Side-chain replacements in a nanobody against a PRC-barrel domain protein

The target was a PRC-barrel domain protein from Archaeoglobi, and the sequence used may be a single domain of it. The site spanned strands, loops and a stretch of helix, mixing hydrophobic side chains with positively charged ones. All structures and binding outcomes here were computed, not measured.

Target sequence: MIGEISTLLGLKVYTDEGRYVGVVKDLVLDVENRRIKSLAISDYNKTLINSKAKGVLIPYRLVKAVGDIVIVKDVFKAKKEED

Starting nanobody sequence: QVQLVETGGGLVQPGGSLRLSCTASGFLLYFADARWVRQAPGKGLEWLSGITALEGTTTYADSVKGRFTISRDNAKNTLYLQMNSLQPDDTAVYFCAAEVGGDGSSVGQISSSEYWGQGTQVTVSS

Predicted structure:
Amino acid sequence: MIGEISTLLGLKVYTDEGRYVGVVKDLVLDVENRRIKSLAISDYNKTLINSKAKGVLIPYRLVKAVGDIVIVKDVFKAKKEED
Amino acid sequence: QVQLVETGGGLVQPGGSLRLSCTASGFLLYFADARWVRQAPGKGLEWLSGITALEGTTTYADSVKGRFTISRDNAKNTLYLQMNSLQPDDTAVYFCAAEVGGDGSSVGQISSSEYWGQGTQVTVSS
């Protein structure tokens, strides 16, 4: 658990459709259930995430895979338009 | 860095209407189960309405069903509560609250809320 948590910091986040989301800066933990609740991301893709905040929370239940990068479910389809 | 800010409260005559707004920063309301909760003077917290993450399914307490409408504007990252037919017993501080990453199962529960606004006062008096 602790080892997996520390390895998430600094990883780039992409959707399962290959779209860049941001970089993991911090984690929000659910201590009672000993699990990760959210990823706090920075340097995020403004096309996918319309926010002025430095960091934005992404629910951990959207995470599909963790390795050298984090892959999340692409729930942004309705907001994506042609560049 | 997470923040919720309520606006739109004020003084209104019985039978009147108000629209409350709650602007979120640090997370997307689209990813959150969000709620409106109120606290009348000297009383506990009362859950009023909720909207689920993603699909946006709305629910209401029986005390406000038909009079209040919750909605969400994902582009403005803002939660709304339209309040109609207001009566003196609706006088309270109104809070928005959110649980990031909720699956909708506890949207009707106050205790699952992680983040709270500071509240906005609504007073219904002639």
């Amino acid at each position: 658990m602790i080892g997996e948590i520390s390895t998430l910091l600094g990883l780039k986040v992409y959707t399962d459709e290959g779209r860049y989301v941001g970089v993991v800066k911090d984690l929000v933990l659910d201590v009672e259930n000993r699990r990760i609740k959210s990823l706090a991301i920075s340097d995020y893709n403004k096309t996918l995430i319309n926010s002025k905040a430095k960091g934005v929370l992404i629910p951990y239940r959207l995470v599909k895979a963790v390795g050298d990068i984090v892959i999340v479910k692409d729930v942004f389809k309705a907001k994506k338009e042609e560049d | 860095q997470v923040q919720l800010v309520e606006t739109g409260g004020g003084l209104v005559q019985p039978g009147g209407s108000l629209r409350l707004s709650c602007t979120a920063s640090g997370f997307l309301l689209y990813f959150a189960d969000a709620r409106w909760v109120r606290q009348a003077p000297g009383k506990g917290l009362e859950w009023l309405s909720g909207i689920t993450a993603l699909e946006g399914t709305t629910t209401y307490a029986d005390s406000v069903k038909g009079r209040f409408t919750i909605s969400r504007d994902n582009a403005k990252n803002t939660l709304y509560l339209q309040m109609n037919s207001l009566q003196p017993d609706d006088t309270a501080v109104y809070f928005c609250a959110a649980e990031v990453g909720g699956d909708g199962s506890s949207v009707g529960q106050i205790s699952s809320s992680e983040y709270w606004g500071q509240g906005t006062q609504v007073t219904v008096s002639s």

Residues are numbered sequentially along each chain, without an antibody scheme. In the starting model, the binder's CDR1 loop paired its Gly26 backbone with that of target Leu57 and set Phe31 against a hydrophobic patch. CDR3 also touched Leu57 and reached the target's Lys37 and Arg61. This design was the first lead, and a script chose each round's replacements.

Round 1 tried Y115L in CDR3, where the tyrosine rested against target Leu57. Predicted binding was essentially unchanged, and tyrosine was kept. The leucine made no lasting contact with the target, while other contacts came and went, suggesting that this ring was dispensable.

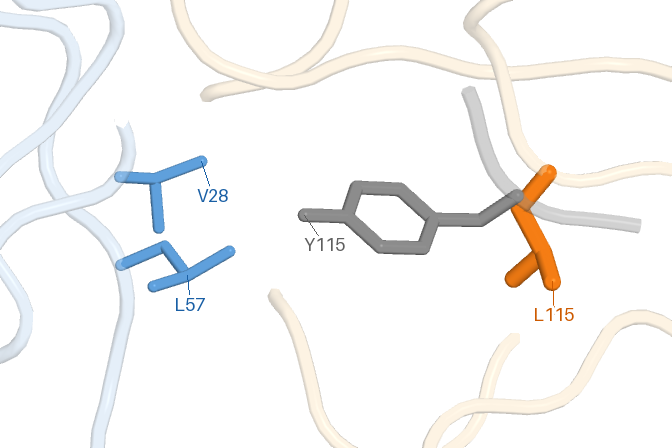
Y115L beside target Val28 and Leu57, with the old side chain in gray, the new one in orange and target residues in blue. These views use one predicted model apiece and draw its polar contacts as dashes; the text goes by what most predictions agree on, which may be fewer bonds.

Round 2 made D103G, removing a CDR3 aspartate that only grazed target Arg61. The replacement was predicted to be harmless but offered no advantage, so it was not kept. Glycine grazed Arg61 too. Despite their opposite charges, the aspartate and arginine had probably contributed little as a pair.

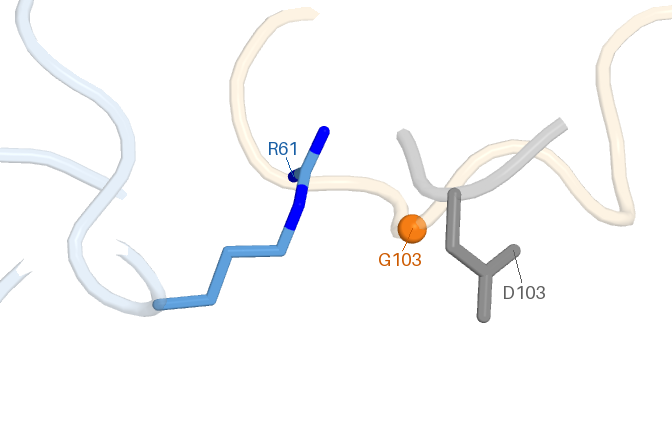
D103G beside target Arg61.

In round 3, Y30F took the hydroxyl off a CDR1 tyrosine lying against target Val75. The predicted effect was neutral, and the current lead stayed. Phenylalanine lay against Val75 as well, so the ring alone seemed enough in this setting.

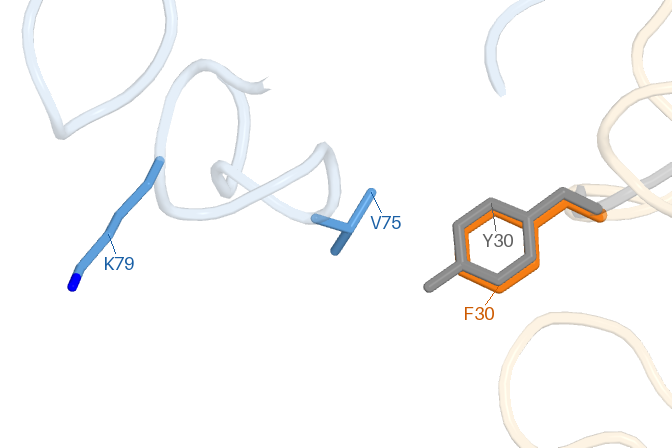
Y30F with target Val75 and Lys79.

Round 4 tested L28F at a CDR1 leucine that touched target Ile49. Predicted binding was reduced, and the leucine stayed. The variant could not be placed reliably on the target, leaving no contacts to explain the result.

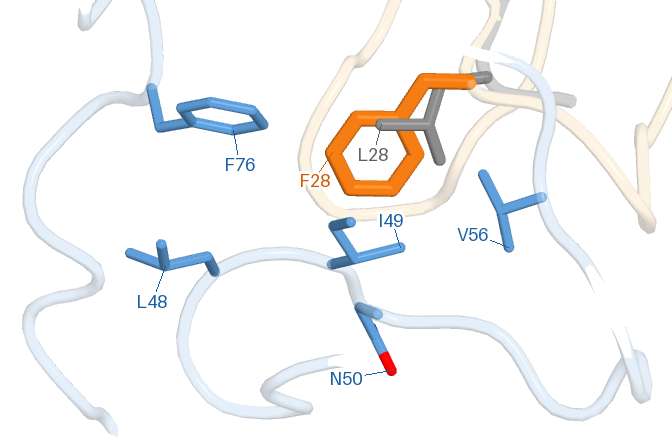
L28F with target Leu48, Ile49, Asn50, Val56 and Phe76.

Round 5 shortened two CDR3 glutamates with E99D+E114D. Both had formed salt bridges with target Lys37, and Glu114 had also leaned against it. Predicted affinity increased, and this variant became the current lead. Asp99 kept its bridge, Asp114 lost steady contact, and binder Val100 gained contact with target Pro59. Aspartate carries the same charge on a side chain one carbon shorter, which may have let the loop sit more snugly, though this round could not divide the credit.

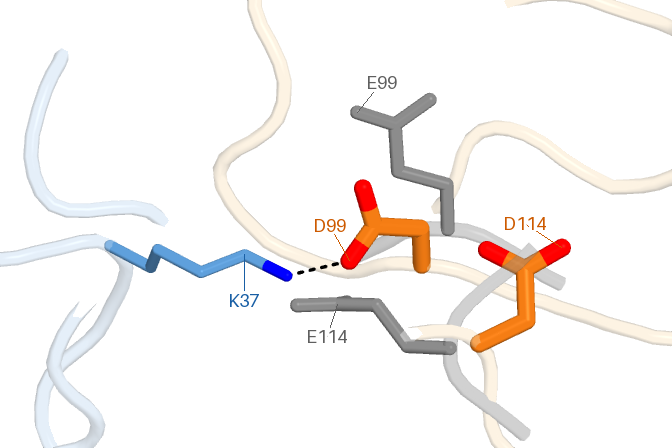
E99D+E114D around target Lys37.

Round 6 combined Y30F+V100L. In the current lead, Tyr30 lay against target Lys77, and Val100 in CDR3 sat on target Leu57 and Pro59. The predicted effect was strongly negative, and the pair was dropped. No dependable bound arrangement emerged. Because Y30F had been neutral earlier, suspicion fell on V100L, although the lead had changed since that test.

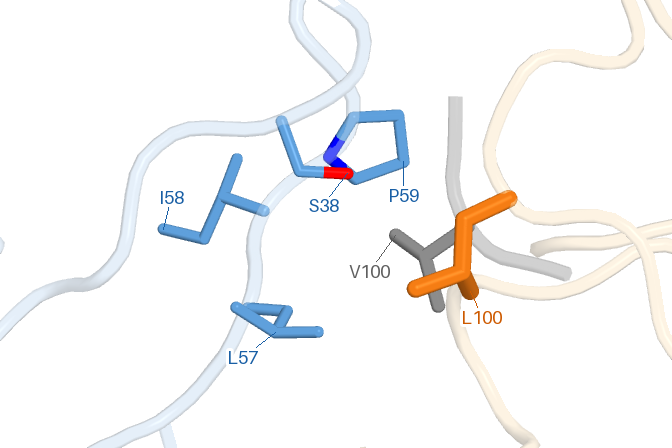
V100L with target Ser38, Leu57, Ile58 and Pro59.

Round 7 introduced A53W in CDR2, where the small alanine only brushed target Arg61. The modelled interaction got stronger, and the replacement was carried forward. Tryptophan spread across target Pro59, Arg61 and Leu62, while the backbone of binder Gly101 gained a hydrogen bond to Arg61. The broad ring probably covered surface that alanine could not reach, and it suits both hydrophobic neighbours and the long side chain of arginine.

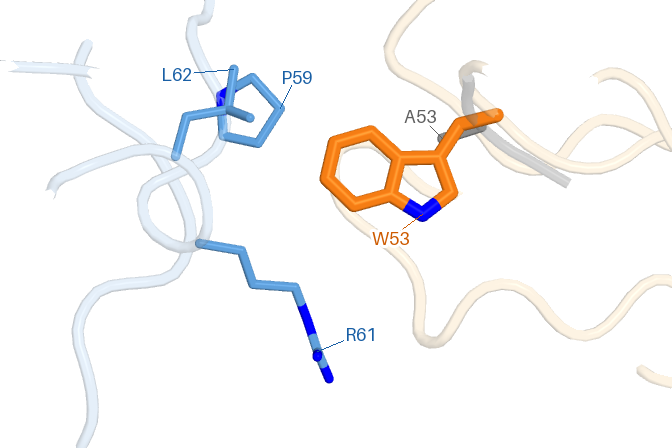
A53W with target Pro59, Arg61 and Leu62.

Round 8 tried Y30W+S113Q. Tyr30 was then in light contact with target Val75 and Lys77, as was CDR3's Ser113 with target Lys37. Predicted binding was greatly reduced, and neither replacement was kept. Trp30 hydrogen-bonded to the Val75 backbone and leaned on Lys77, and Gln113 hydrogen-bonded to Lys37, but binder Phe27 came away from target Leu57. New hydrogen bonds did not guarantee a better prediction, and the contacts did not reveal which replacement was responsible.

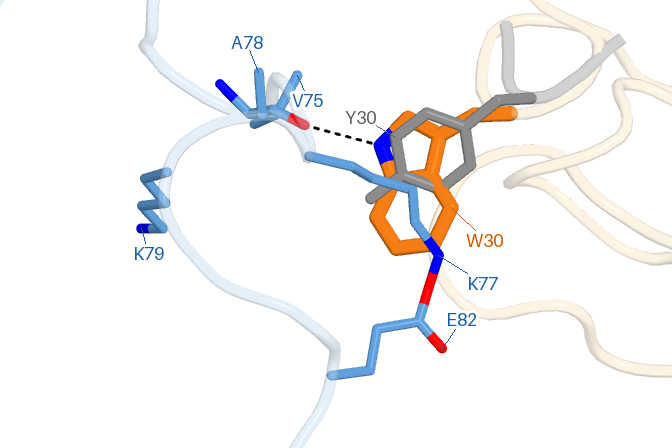
Y30W with target Val75, Lys77, Ala78, Lys79 and Glu82.

In round 9, D99E lengthened the CDR3 aspartate that bridged to target Lys37. Predicted affinity decreased sharply, so aspartate remained. Glutamate still made the salt bridge, which pointed to geometry as the likely difference. The shorter acid mattered in this lead, and had plausibly contributed in round 5.

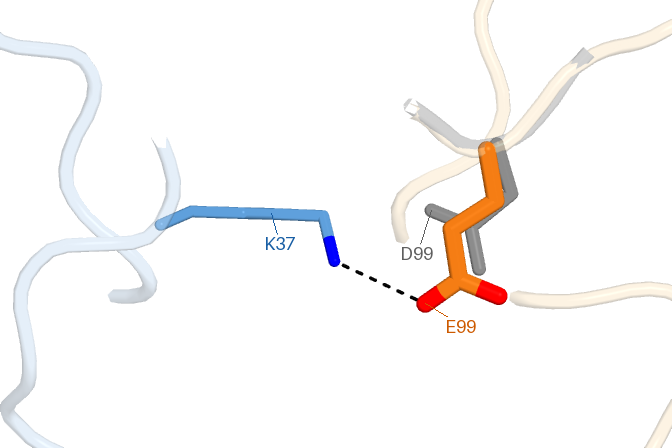
D99E beside target Lys37.

Round 10 made S113R at the CDR3 serine that skimmed target Lys37. It was predicted to be harmful and was set aside. The arginine brought a positive charge close to the lysine's, and binder Gly101 lost its hydrogen bond to target Arg61. Repulsion was a likely cause.

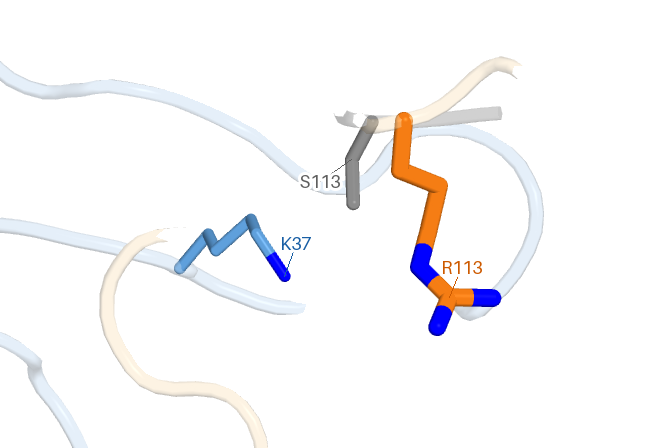
S113R beside target Lys37.

Round 11 tested G101N, adding a side chain to the CDR3 glycine whose backbone bonded to target Arg61. The modelled interaction got much weaker, and glycine stayed. The variant's position on the target was too uncertain to interpret. Glycine fits tight spaces and allows unusual backbone angles, and the loop may have needed either property.

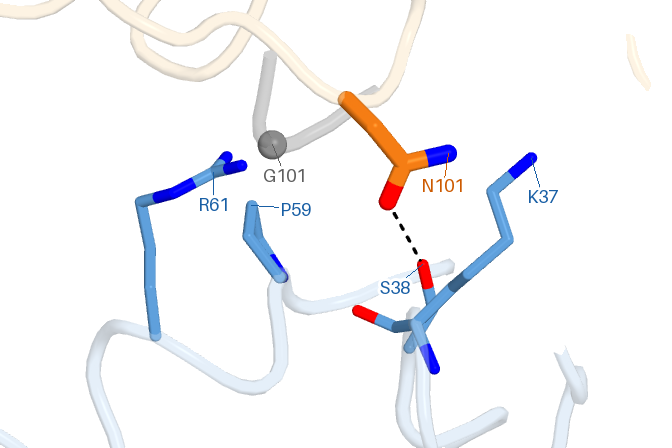
G101N with target Lys37, Ser38, Pro59 and Arg61.

Round 12 applied V100L alone, at the valine resting on target Leu57 and Pro59. Predicted binding was sharply reduced, leaving the current lead in place. Leucine touched the same two residues and binder Asp114 gained a salt bridge to target Lys37, but binder Trp53 came off Pro59 and Tyr115 came off Leu57. The longer side chain probably displaced its neighbours, which would also fit round 6.

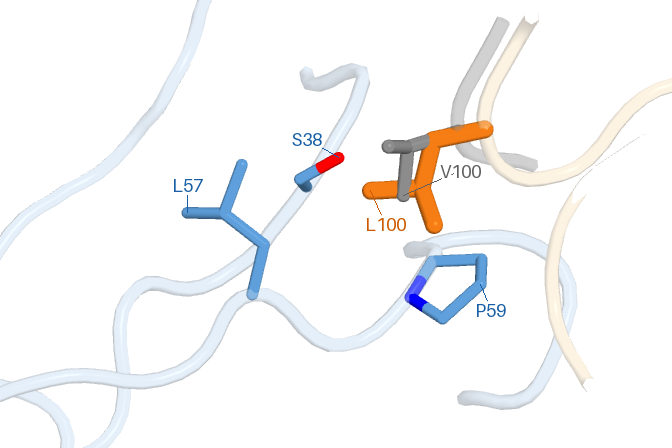
V100L with target Ser38, Leu57 and Pro59.

Round 13 made F31M in CDR1, where the phenylalanine contacted target Ile58, Pro59, Leu62, Val75 and Phe76. Predicted binding improved, and the variant became the current lead. Methionine retained Pro59, Leu62 and Phe76. Elsewhere in the binder, Leu28 reached target Phe76, Gly101 switched its backbone hydrogen bond from target Arg61 to Arg35, and Phe27 eased away from target Leu57. A flexible hydrophobic chain may have let the surrounding loops settle better, even though it touched less of the patch itself.

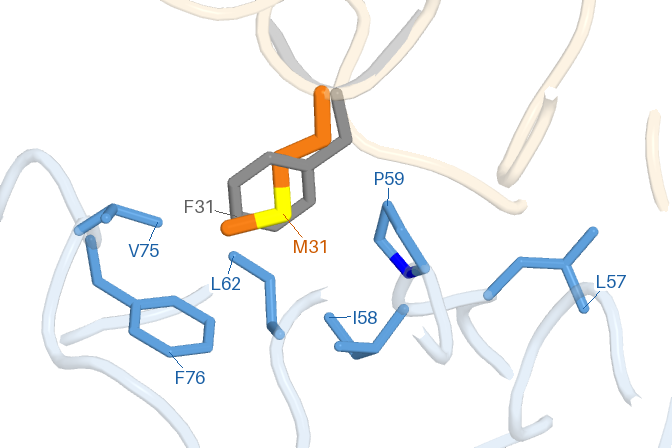
F31M with target Leu57, Ile58, Pro59, Leu62, Val75 and Phe76.

Round 14 exchanged two aromatic residues for acids with F27E+Y115D. Phe27 in CDR1 had lightly touched target Val56 and Leu57, and Tyr115 had rested on Leu57. The pair was predicted to be very harmful and was discarded. No reliable complex was obtained. Placing charges beside a hydrophobic strand was probably costly, since they would shed water without finding partners, but neither replacement could be blamed alone.

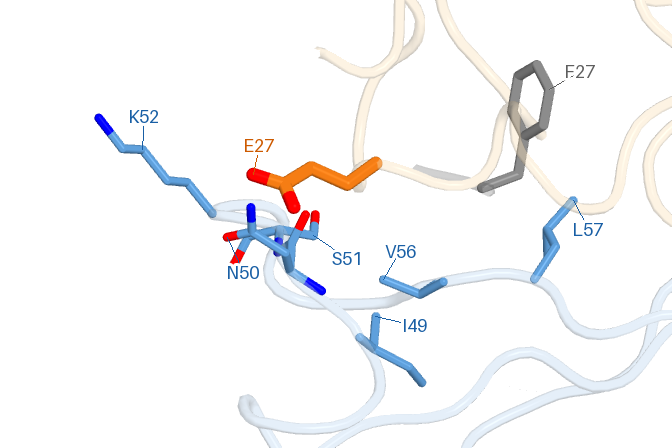
F27E, with the variant laid onto the earlier design's pose, near target Ile49, Asn50, Val56 and Leu57.

In round 15, Y30L replaced the CDR1 tyrosine, which by then lay along target Lys77 and hydrogen-bonded to its backbone. Predicted affinity decreased steeply, and tyrosine was retained. Leucine merely brushed target Val75. Binder Phe27 and Met31 gained contacts, while Trp53, Leu54 and Gly101 lost some. Given that phenylalanine had been tolerated, this position seemed to favor an aromatic ring of about tyrosine's size.

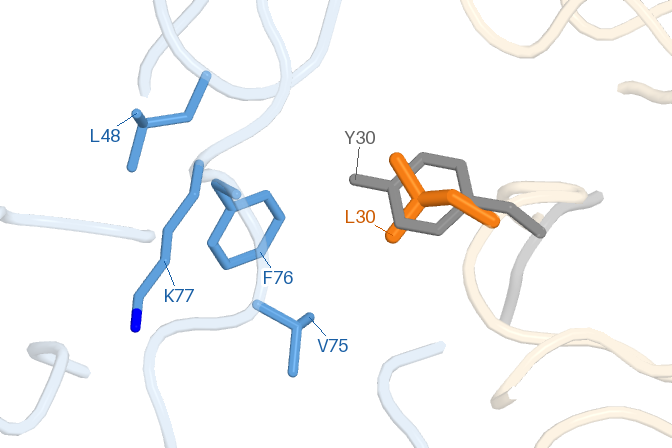
Y30L with target Leu48, Val75, Phe76 and Lys77.

Round 16 returned to L28F, with the CDR1 leucine now touching both Ile49 and Phe76 of the target. The predicted effect was strongly negative, and leucine was kept. Phenylalanine held on to Ile49 but contacted target Val56 in place of Phe76, and binder Met31 picked up target Ile58. The rigid, bulkier ring probably fitted this space poorly, consistent with round 4.

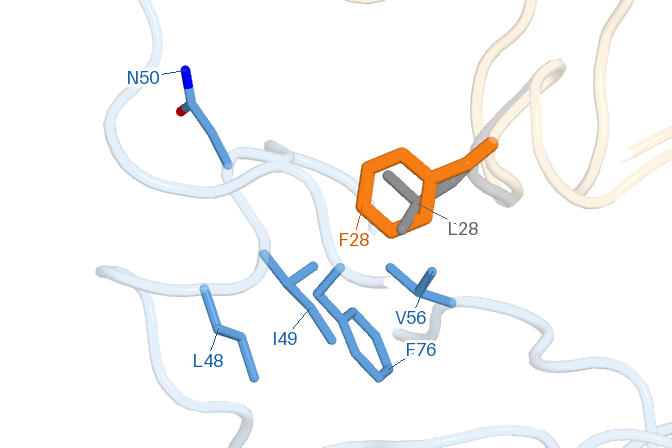
L28F among target Leu48, Ile49, Asn50, Val56 and Phe76.

The best design overall was the one from round 13, carrying F31M+A53W+E99D+E114D. Its predicted binding was greatly improved over the start, and its interface was modelled with confidence.

Final nanobody sequence: QVQLVETGGGLVQPGGSLRLSCTASGFLLYMADARWVRQAPGKGLEWLSGITWLEGTTTYADSVKGRFTISRDNAKNTLYLQMNSLQPDDTAVYFCAADVGGDGSSVGQISSSDYWGQGTQVTVSS

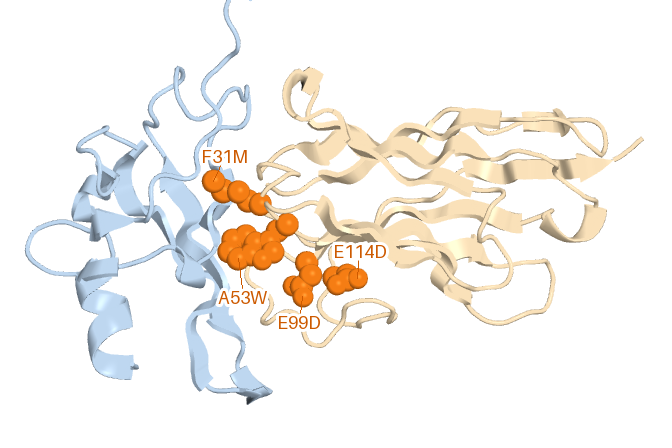
The whole final complex, with the target in pale blue, the binder in pale orange and the side chains that differ from the start as orange spheres.

The predictions favor a binder that covers this target's hydrophobic surface with carefully sized side chains. That means flexible methionine at binder position 31 against target Pro59, Leu62 and Phe76, broad tryptophan at 53 over Pro59, Arg61 and Leu62, leucine at 28 against Ile49 and Phe76, and compact valine at 100 on Leu57 and Pro59. Around this core, they favor a tyrosine-sized ring at 30 near target Val75 and Lys77, a short acid at 99 for target Lys37, and glycine at 101. Backbone hydrogen bonds from binder Gly26, Gly101 and Gly102 to target Leu57, Arg35 and Arg61, respectively, round out the modelled interface.

Binder positions 103 and 115 tolerated glycine and leucine, respectively, in the starting design. The predictions argue against extra bulk at 28, 100 or 101, a longer acid at 99, leucine at 30, and a positive charge at 113 beside target Lys37. On the less certain evidence of paired replacements, they also discourage tryptophan at 30 with glutamine at 113, and acids at 27 and 115 beside target Leu57.